# A minibinder interface on a Flavobacteriales ribonuclease P protein

A surface rich in prolines and small side chains poses an awkward chemical problem: it offers few charges to pair with, and a binder has to make use of modest nonpolar patches and exposed backbone. The site examined here, on the ribonuclease P protein component from Flavobacteriales, was of this kind. The structures were all predicted, and each verdict on binding came from scoring those modelled interfaces, with nothing measured.

Target sequence: MDDDGHREPHSRQGLNVSTPPSDSPDLKQGRDRSLKRRVVIDRVFAEGMSAKGFPLIARYALVAPDGPAPSRVAFTVSKKRLRKAVDRNRTKRLMRESWRLHRSTFESTLPPAHQWAVVLIFVGKALPTADEMERGMVKLLGRMCAPASDNA

Starting binder, 83 residues: QRLRVLPVQFKEGGKRKLQFVVDAPPEKVSPATRRRLVARAAREGGAPPEEVEELSREDQEAARRSGDARQASRLYIVARIPQ

In silico complex, binder last:
């Protein structure tokens, strides 16, 4: 991937090993799927919708397309949540993998001529297991597809 | 195979929208089913059915012109939710 973008907010994204392009409709991980532009990230936090699936929170919004992917995603784990860098990096890896495996239904909701901009935020207090991450991601993504109404 | 209908709400230009995405080409969704989806979107979104039809037609055309065959092969029904 060309590095004409800008640095990640506070944590290094995992290094994306190049995967040959696929002709299948399943989207390739790593091809311009990272949300890096600060203006877009700021807009997501200012105007975006929210969804929860412990140990995750998502903020997300529709933006103008930047590349062909249906969504661009930032994965965040703060030092306040996990002090050790190795734990933060492991948690981000779990977040990326579970997102990749389960994102397709949410990405199918994409309105025409738009792109989803998503910030995924880890809010757990300890290193999550893979099962905990998957359950949280599935719940989170389900809520992103059918957000709760504002009923009283 | 049964039709999958995926509801989503989102904001665009400060306005909320309710969208149903049907994972089937528009020509394979019966007119009766399409009418029910328009009526549902109008009801749930609080919008006139005529506006739902107009916005849905515009989105369907945008999907056709997108160059993305997967978008072109789906039916979109959209309602603008009043504030």
């Amino acid at each position: 991937m060309d590095d004409d973008g800008h640095r990640e907010p506070h944590s290094r994204q995992g290094l994306n090993v190049s995967t040959p392009p696929s002709d299948s409709p399943d989207l390739k991980q790593g091809r311009d799927r990272s949300l890096k532009r600060r203006v877009v990230i700021d807009r997501v936090f200012a105007e975006g919708m929210s969804a929860k699936g412990f140990p995750l929170i998502a903020r997300y919004a529709l933006v103008a397309p930047d590349g062909p992917a249906p969504s661009r995603v930032a994965f965040t784990v703060s030092k306040k949540r996990l002090r050790k860098a190795v734990d933060r990096n492991r948690t981000k890896r779990l977040m990326r993998e579970s997102w990749r495996l389960h994102r397709s239904t949410f990405e199918s909701t994409l309105p025409p001529a738009h792109q989803w901009a998503v910030v995924l935020i880890f809010v757990g207090k300890a290193l999550p297991t893979a099962d905990e991450m998957e359950r949280g991601m599935v719940k989170l993504l389900g809520r992103m597809c059918a957000p709760a109404s504002d009923n009283a | 195979q049964r039709l999958r209908v995926l509801p989503v709400q989102f904001k665009e230009g400060g306005k909320r929208k309710l969208q149903f995405v049907v994972d089937a080409p528009p020509e394979k969704v019966s007119p009766a089913t399409r009418r029910r989806l328009v009526a549902r979107a109008a009801r749930e979104g609080g919008a006139p059915p005529e506006e739902v039809e107009e916005l849905s037609r515009e989105d369907q055309e945008a999907a056709r012109r997108s160059g993305d065959a997967r978008q072109a092969s789906r039916l979109y029904i959209v309602a603008r939710i009043p504030q």

Below, residues numbered above 100 belong to the target, and lower numbers belong to the binder unless stated otherwise. In the starting model, the binder's first two strands lay against Ser108, Thr109, Pro111, His114 and Trp116, while its second helix and third strand met Pro112. Each mutant was made from and compared with the baseline, the best design up to that point.

## The binder's helices and first strand

The first mutant combined Arg40→Leu in the first helix with Arg70→Lys in the third. Neither arginine had a steady contact with the target. Predicted binding was much weaker, and the mutant could not be placed with confidence. No lost contact explained this, and the two mutations could not be separated.

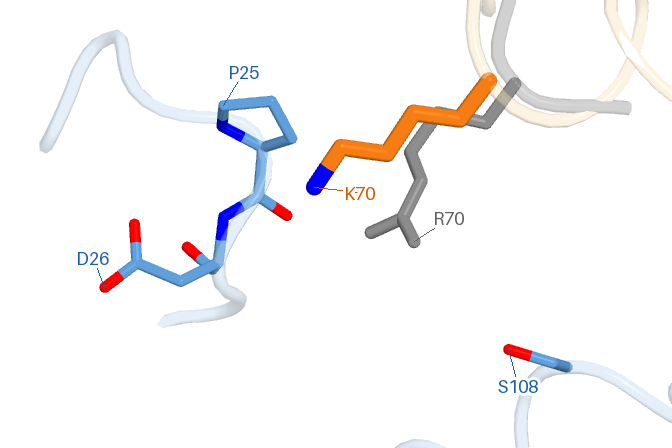
Arg70→Lys superimposed on the baseline pose near the target's Pro25, Asp26 and Ser108, with the old side chain gray, the new one orange and target residues blue. These views use one predicted model apiece and draw its polar contacts as dashes; the text goes by what most predictions agree on, which may be fewer bonds.

Arg40→Ala removed the same unengaged arginine on its own. This mutant ranked lower and also lacked a reliable pose. Arg40 therefore seemed to contribute something that the starting contacts did not reveal.

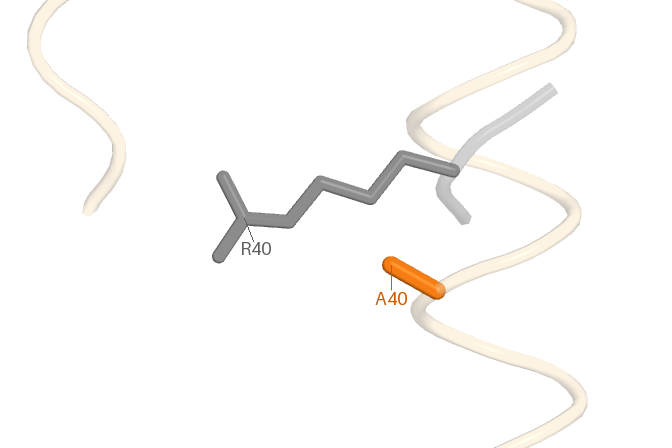
Arg40→Ala, with no target residue near enough to be drawn.

Gln71→Leu, in the third helix, replaced an amide that only grazed the target loop from Leu110 to Ala113. Predicted binding weakened, and the binding mode became uncertain. A polar side chain may have been better suited to the loop's exposed backbone.

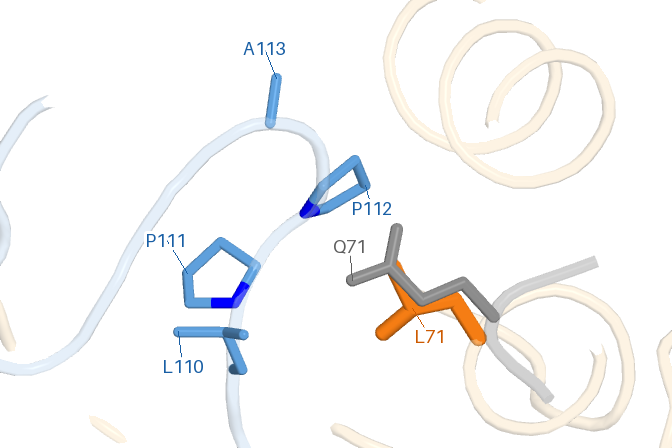
Gln71→Leu beside the target's Leu110, Pro111, Pro112 and Ala113.

Leu6→Met was paired with Arg70→Asn. Leu6, in the first strand, had rested on Ser108, whereas Arg70 had no regular partner. The pair ranked far lower, with no dependable model of the complex. Methionine's flexibility could have loosened the strand, although both mutants lacking Arg70 had now fared badly.

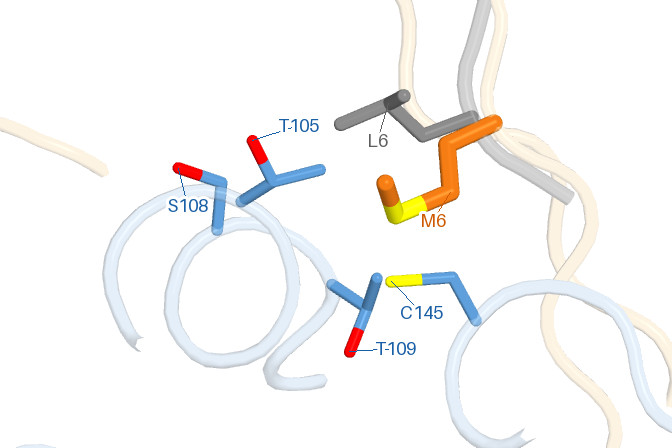
Leu6→Met overlaid on the baseline pose, with the target's Thr105, Ser108, Thr109 and Cys145.

Pro7→Gln and Phe20→Ile altered the first and second strands together. Pro7 had brushed Cys145, and Phe20 had made no steady target contact. Predicted binding was stronger, and this mutant became the baseline. Gln7 formed a backbone-to-backbone hydrogen bond with Ala146, Val5 formed one with Ala148 and packed against it, and Leu6 reached Thr109. Proline has no backbone NH, so replacing it plausibly let the strand pair with the target's C-terminal segment. Ile20 had no steady contact, but an indirect contribution could not be excluded.

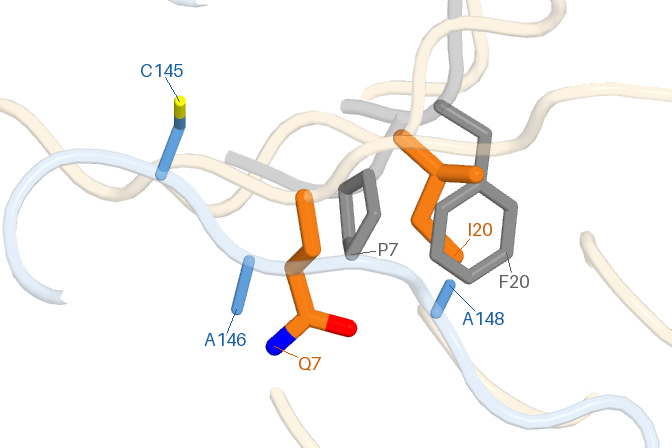
Pro7→Gln and Phe20→Ile, with the target's Cys145, Ala146 and Ala148.

## Around the target's proline loop

Asp59→Trp changed a second-helix residue that lay against Pro112. The mutant ranked higher and was adopted as the baseline. Trp59 covered both Pro111 and Pro112, and Gln71 gained a hydrogen bond to the Leu110 backbone. Aromatic faces stack well on proline rings, so the indole was probably a better match for this patch than a carboxylate.

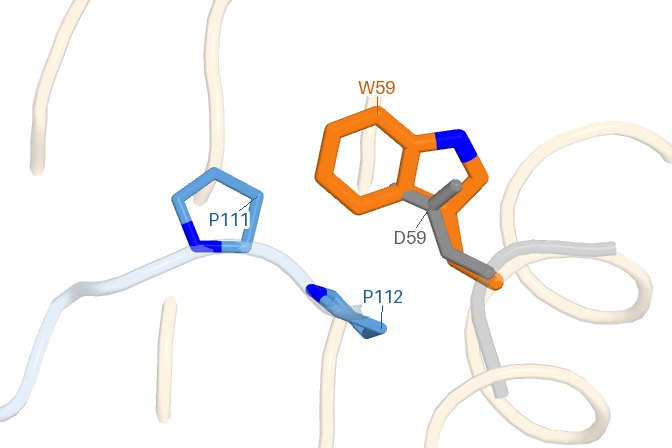
Asp59→Trp against the target's Pro111 and Pro112.

Gln71→Leu was then made in this background, where the glutamine was hydrogen-bonded to Leu110. Once again it ranked lower. Leucine packed against Pro112 but could not supply the bond. Both results were consistent with a preference for a polar group beside this loop's backbone.

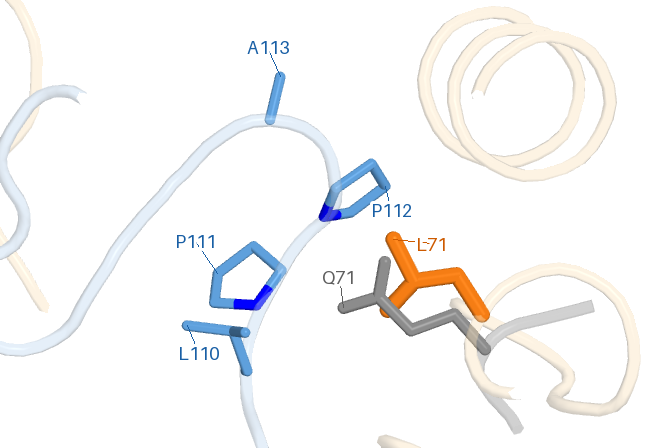
Gln71→Leu and the target loop from Leu110 to Ala113.

The next mutant carried Arg4→Leu and Ala63→Leu. Arg4, in the N-terminal loop, had hydrogen-bonded to Thr105, and Ala63, in the second helix, had sat against Pro112. Predicted binding fell sharply. Leu4 found no steady partner, while Leu63 still touched Pro112. Crowding at the proline was one possible cause, but neither mutation was isolated.

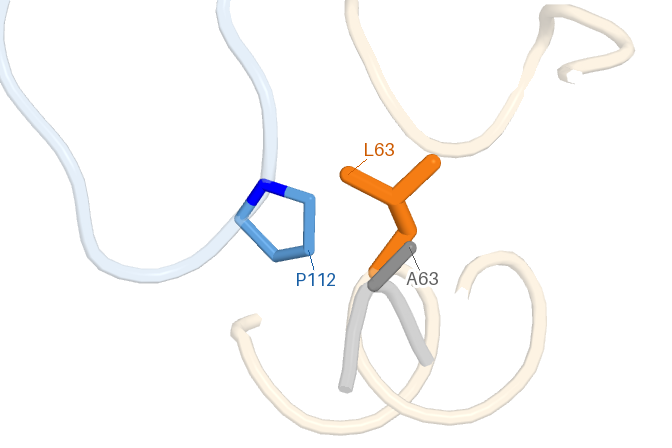
Ala63→Leu next to the target's Pro112.

Trp59→Tyr and Ala63→Gly made two residues on the proline loop smaller, the first having covered Pro111 and Pro112 and the second Pro112. The result ranked far below the baseline and gave no trustworthy pose. Tyrosine offers a smaller ring surface and glycine tends to destabilize helices, so either could have contributed.

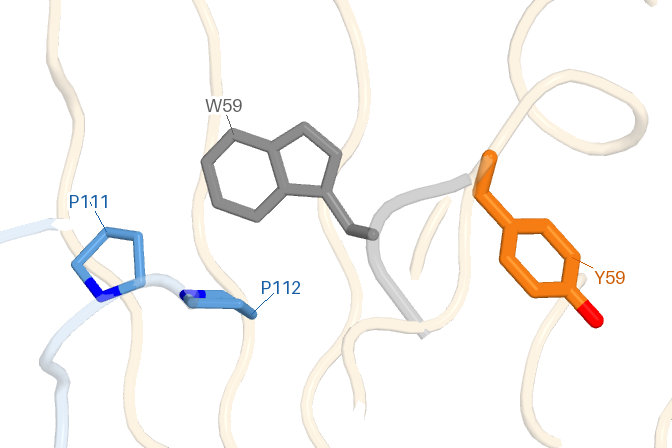
Trp59→Tyr laid onto the baseline pose, with the target's Pro111 and Pro112.

Gln19→Leu replaced a second-strand residue that hydrogen-bonded to the Thr109 backbone and leaned on Pro111. Predicted binding was weaker. Leucine kept the Pro111 contact without the bond, while Phe10 lost Pro111 and Trp59 lost Pro112. A new hydrogen bond from Tyr76 to the Leu110 backbone did not make up the difference. The amide of Gln19 appeared to help hold the neighboring aromatic residues in register with the loop.

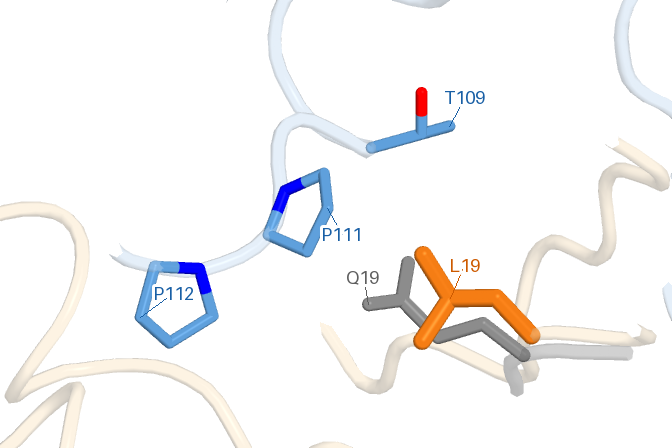
Gln19→Leu with the target's Thr109, Pro111 and Pro112.

## The binder's sheet and adjoining helix

Leu3→Tyr accompanied Gln7→Leu. Leu3 had no steady target contact, and Gln7 was paired with Ala146 through its backbone. This combination ranked much lower. Leu7 preserved the backbone bond and Tyr3 found no partner, so the contacts left the drop unexplained.

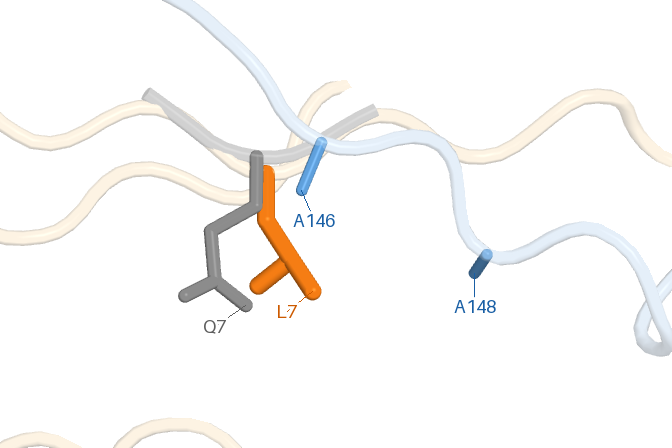
Gln7→Leu alongside the target's Ala146 and Ala148.

Val8→Ile added one carbon to a first-strand side chain nestled against Thr109 and Trp116. The model gave weaker binding. Isoleucine kept those partners and also reached Phe106, Met144 and Cys145. Elsewhere, Glu12 came to rest on His114, and Gln19 lost its packing against Pro111. The extra bulk may have shifted the sheet, so that touching more of the target did not produce a better fit.

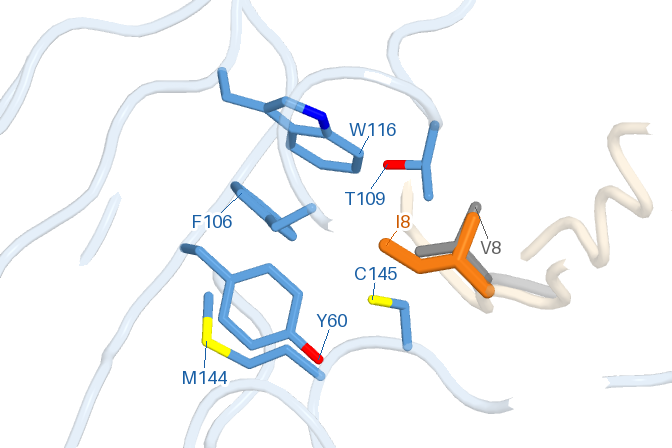
Val8→Ile among the target's Phe106, Thr109, Trp116, Met144 and Cys145.

Val8→Trp was tested with Lys11→His, replacing the valine on Thr109 and Trp116 and a lysine that lay on the target's Met49. The mutant ranked far lower and could not be positioned reliably. An indole was probably too large for a space where isoleucine was already disfavored, though His11 may have shared responsibility.

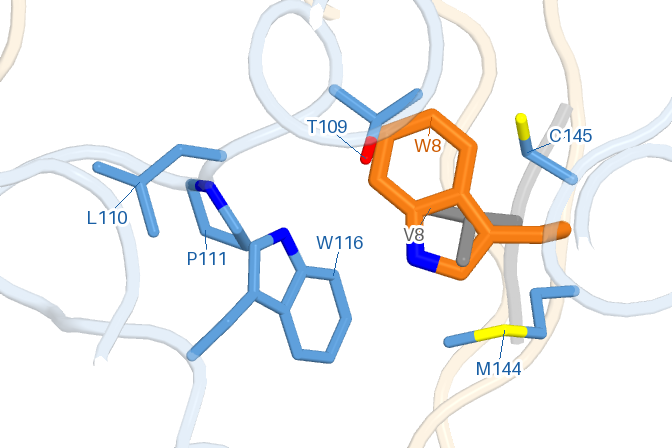
Val8→Trp superimposed on the baseline pose, with target residues including Thr109, Trp116, Met144 and Cys145.

Ala62→Phe and Tyr76→Ile changed the second helix and third strand. Ala62 had only skimmed Pro112, while Tyr76 had packed against it. Predicted binding was far weaker. Phe62 contacted Pro112 and Ala113, Ile76 stayed on Pro112, Trp59 reached His114, and Arg74 bonded to the Ser108 backbone, but the hydrogen bond from Glu12 to His114 disappeared. Moving the aromatic bulk may have disturbed how the loop was seated, with the share of each mutation unknown.

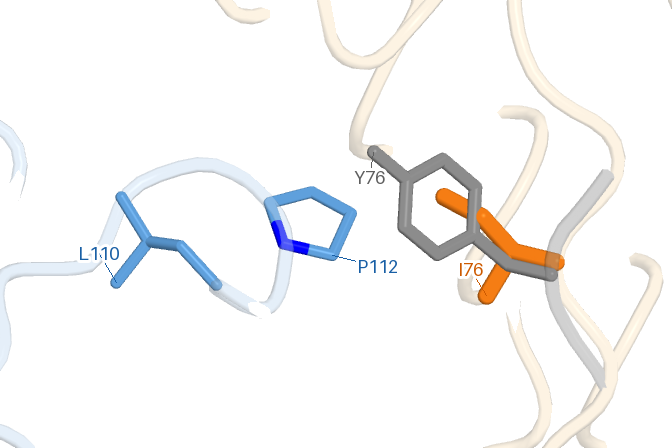
Tyr76→Ile near the target's Leu110 and Pro112.

Glu12→Asp shortened a side chain hydrogen-bonded to His114, and the accompanying Val21→Leu enlarged one resting on Thr109. Together they ranked well below the baseline, by a large margin. Asp12 kept the bond and packed against His114, but Leu21 merely grazed Ser108. Arg4 also lost its bond to Thr105, and Val8 and Gln19 lost their packing on Thr109 and Pro111, respectively. These scattered losses suggested that the sheet had been displaced.

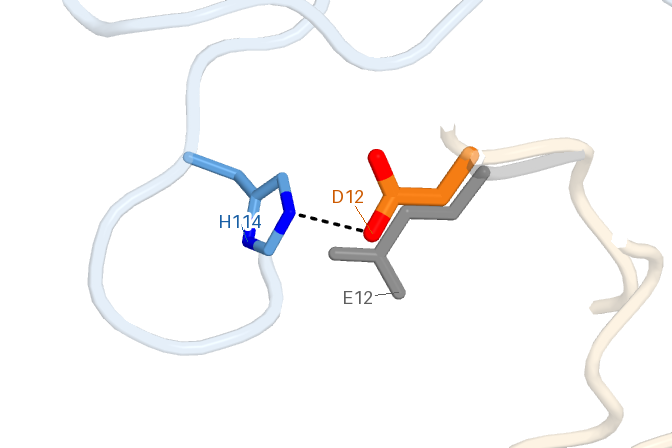
Glu12→Asp beside the target's His114.

Arg16→Gln was combined with Ala63→Ile. Arg16, in the second strand, had lightly touched the target's Met49, and Ala63 had contacted Pro112. Predicted binding dropped steeply, leaving no convincing pose. Isoleucine is bulkier and less suited to helices than alanine. Every mutant at position 63 had ranked far lower, although each carried a second mutation.

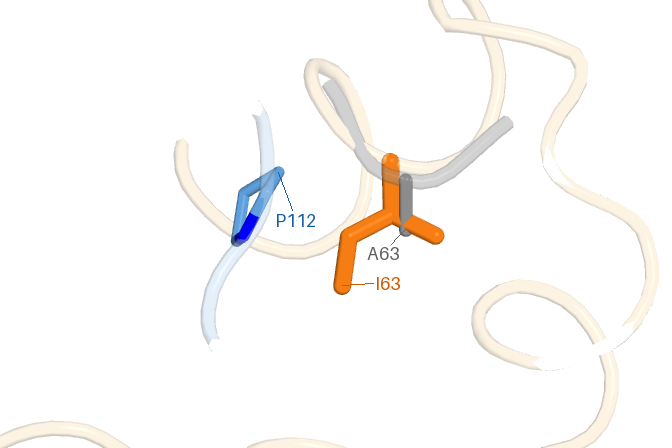
Ala63→Ile at the target's Pro112.

## The binder's N-terminal loop and strand

Leu3→Asn and Arg4→Ser replaced an unengaged leucine and the arginine bonded to Thr105. The ranking was essentially unchanged, and the baseline was retained. Neither new residue had a steady target contact, while Ile20 now packed against Ala148. The Thr105 bond thus appeared dispensable, which cast more suspicion on Leu63 in the earlier mutant containing Arg4→Leu.

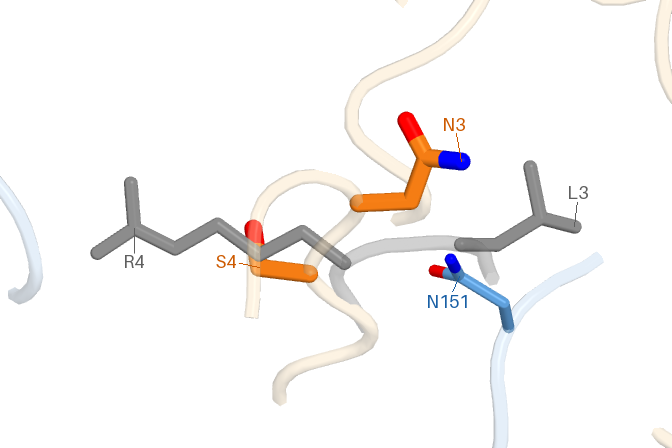
Leu3→Asn and Arg4→Ser, with the previous binder laid onto the new pose near the target's Asn151.

Val8→Asn came with Gln9→Tyr. Val8 had packed against Thr109 and Trp116, and Gln9 had only glancing contact with the target's Met49 and Tyr60. Predicted binding stayed about level, so neither mutation was kept. Asn8 hydrogen-bonded to Thr109 and packed against it and Cys145, while Tyr9 remained marginal. Tyr76 gained a bond to the Leu110 backbone, and Gln19 lost its Pro111 packing. Alongside the isoleucine and tryptophan results, this suggested that compactness mattered more than hydrophobicity at position 8.

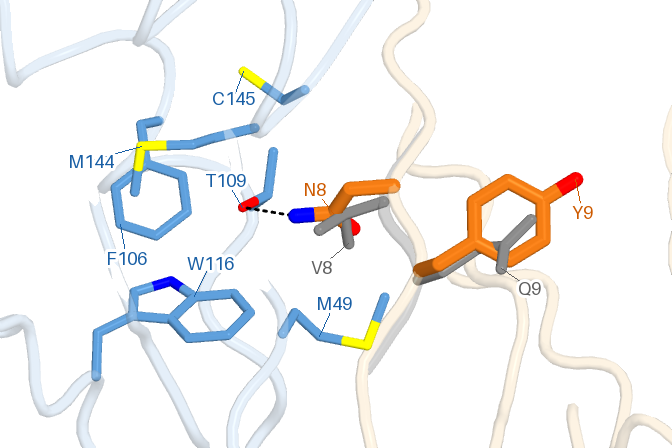
Val8→Asn and Gln9→Tyr, with target residues including Met49, Thr109, Trp116 and Cys145.

Val5→Ser was paired with Ala47→Val. Val5 had met Ala148 through both a backbone hydrogen bond and packing, whereas Ala47, in a loop, had no steady target contact. This mutant ranked higher and replaced the baseline. Ser5 kept the backbone bond without the packing, and Val47 made no steady contact. Arg4 lost its bond to Thr105, and Arg74 its packing on Ser108. The contacts did not account for the gain, which could have come from either mutation.

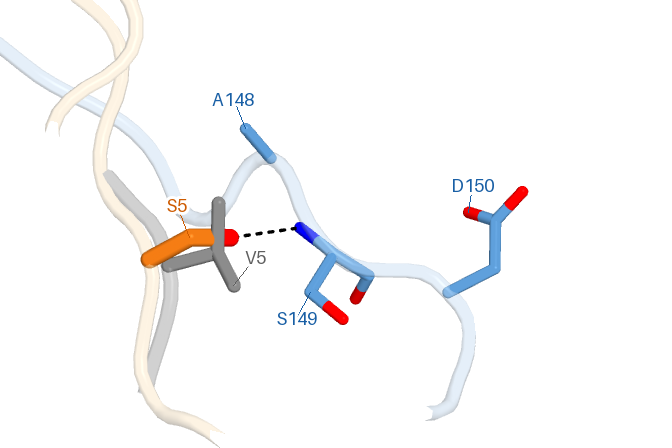
Val5→Ser beside the target's Ala148, Ser149 and Asp150.

## The assembled interface

The best design carried Val5→Ser, Pro7→Gln, Phe20→Ile, Ala47→Val and Asp59→Trp. It ranked far above the starting binder, and its interface was predicted with confidence.

Final sequence: QRLRSLQVQFKEGGKRKLQIVVDAPPEKVSPATRRRLVARAAREGGVPPEEVEELSREWQEAARRSGDARQASRLYIVARIPQ

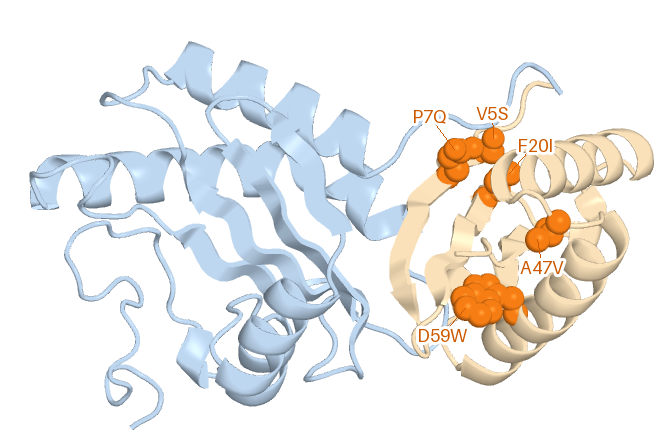
The whole final complex, with the target pale blue, the binder pale orange and the side chains that differ from the start shown as orange spheres.

At the target's C-terminal segment, the predictions favored a strand free of proline at position 7, with Ser5 and Gln7 pairing with the backbone of Ala148 and Ala146. Ile20 packed against Ala148. Arg40, whose replacement had been unfavorable from the outset, bonded to the Ala148 backbone and formed a salt bridge with Asp150 in the final model, while Arg36 bonded to the backbone of Ala152.

At the proline loop, the predictions favored tryptophan at position 59 across Pro111 and Pro112, and glutamines at positions 19 and 71 to engage the backbone of Thr109 and Leu110. Ala63 and Tyr76 on Pro112 were best left alone, though that evidence came only from double mutants. Near Thr109 and Trp116, a compact residue was preferred at position 8. It was flanked by Leu6 on Thr105 and Thr109 and by Phe10 on the target's Leu62, Pro111 and Trp116, with Glu12 against His114.

The predictions disfavored exchanging either loop-facing glutamine for leucine, enlarging position 8, or removing Arg40, and they argued more tentatively against added bulk at positions 21, 62 and 63. Overall, they favored backbone hydrogen bonding and an aromatic cover for the prolines, with closely fitting side chains in between.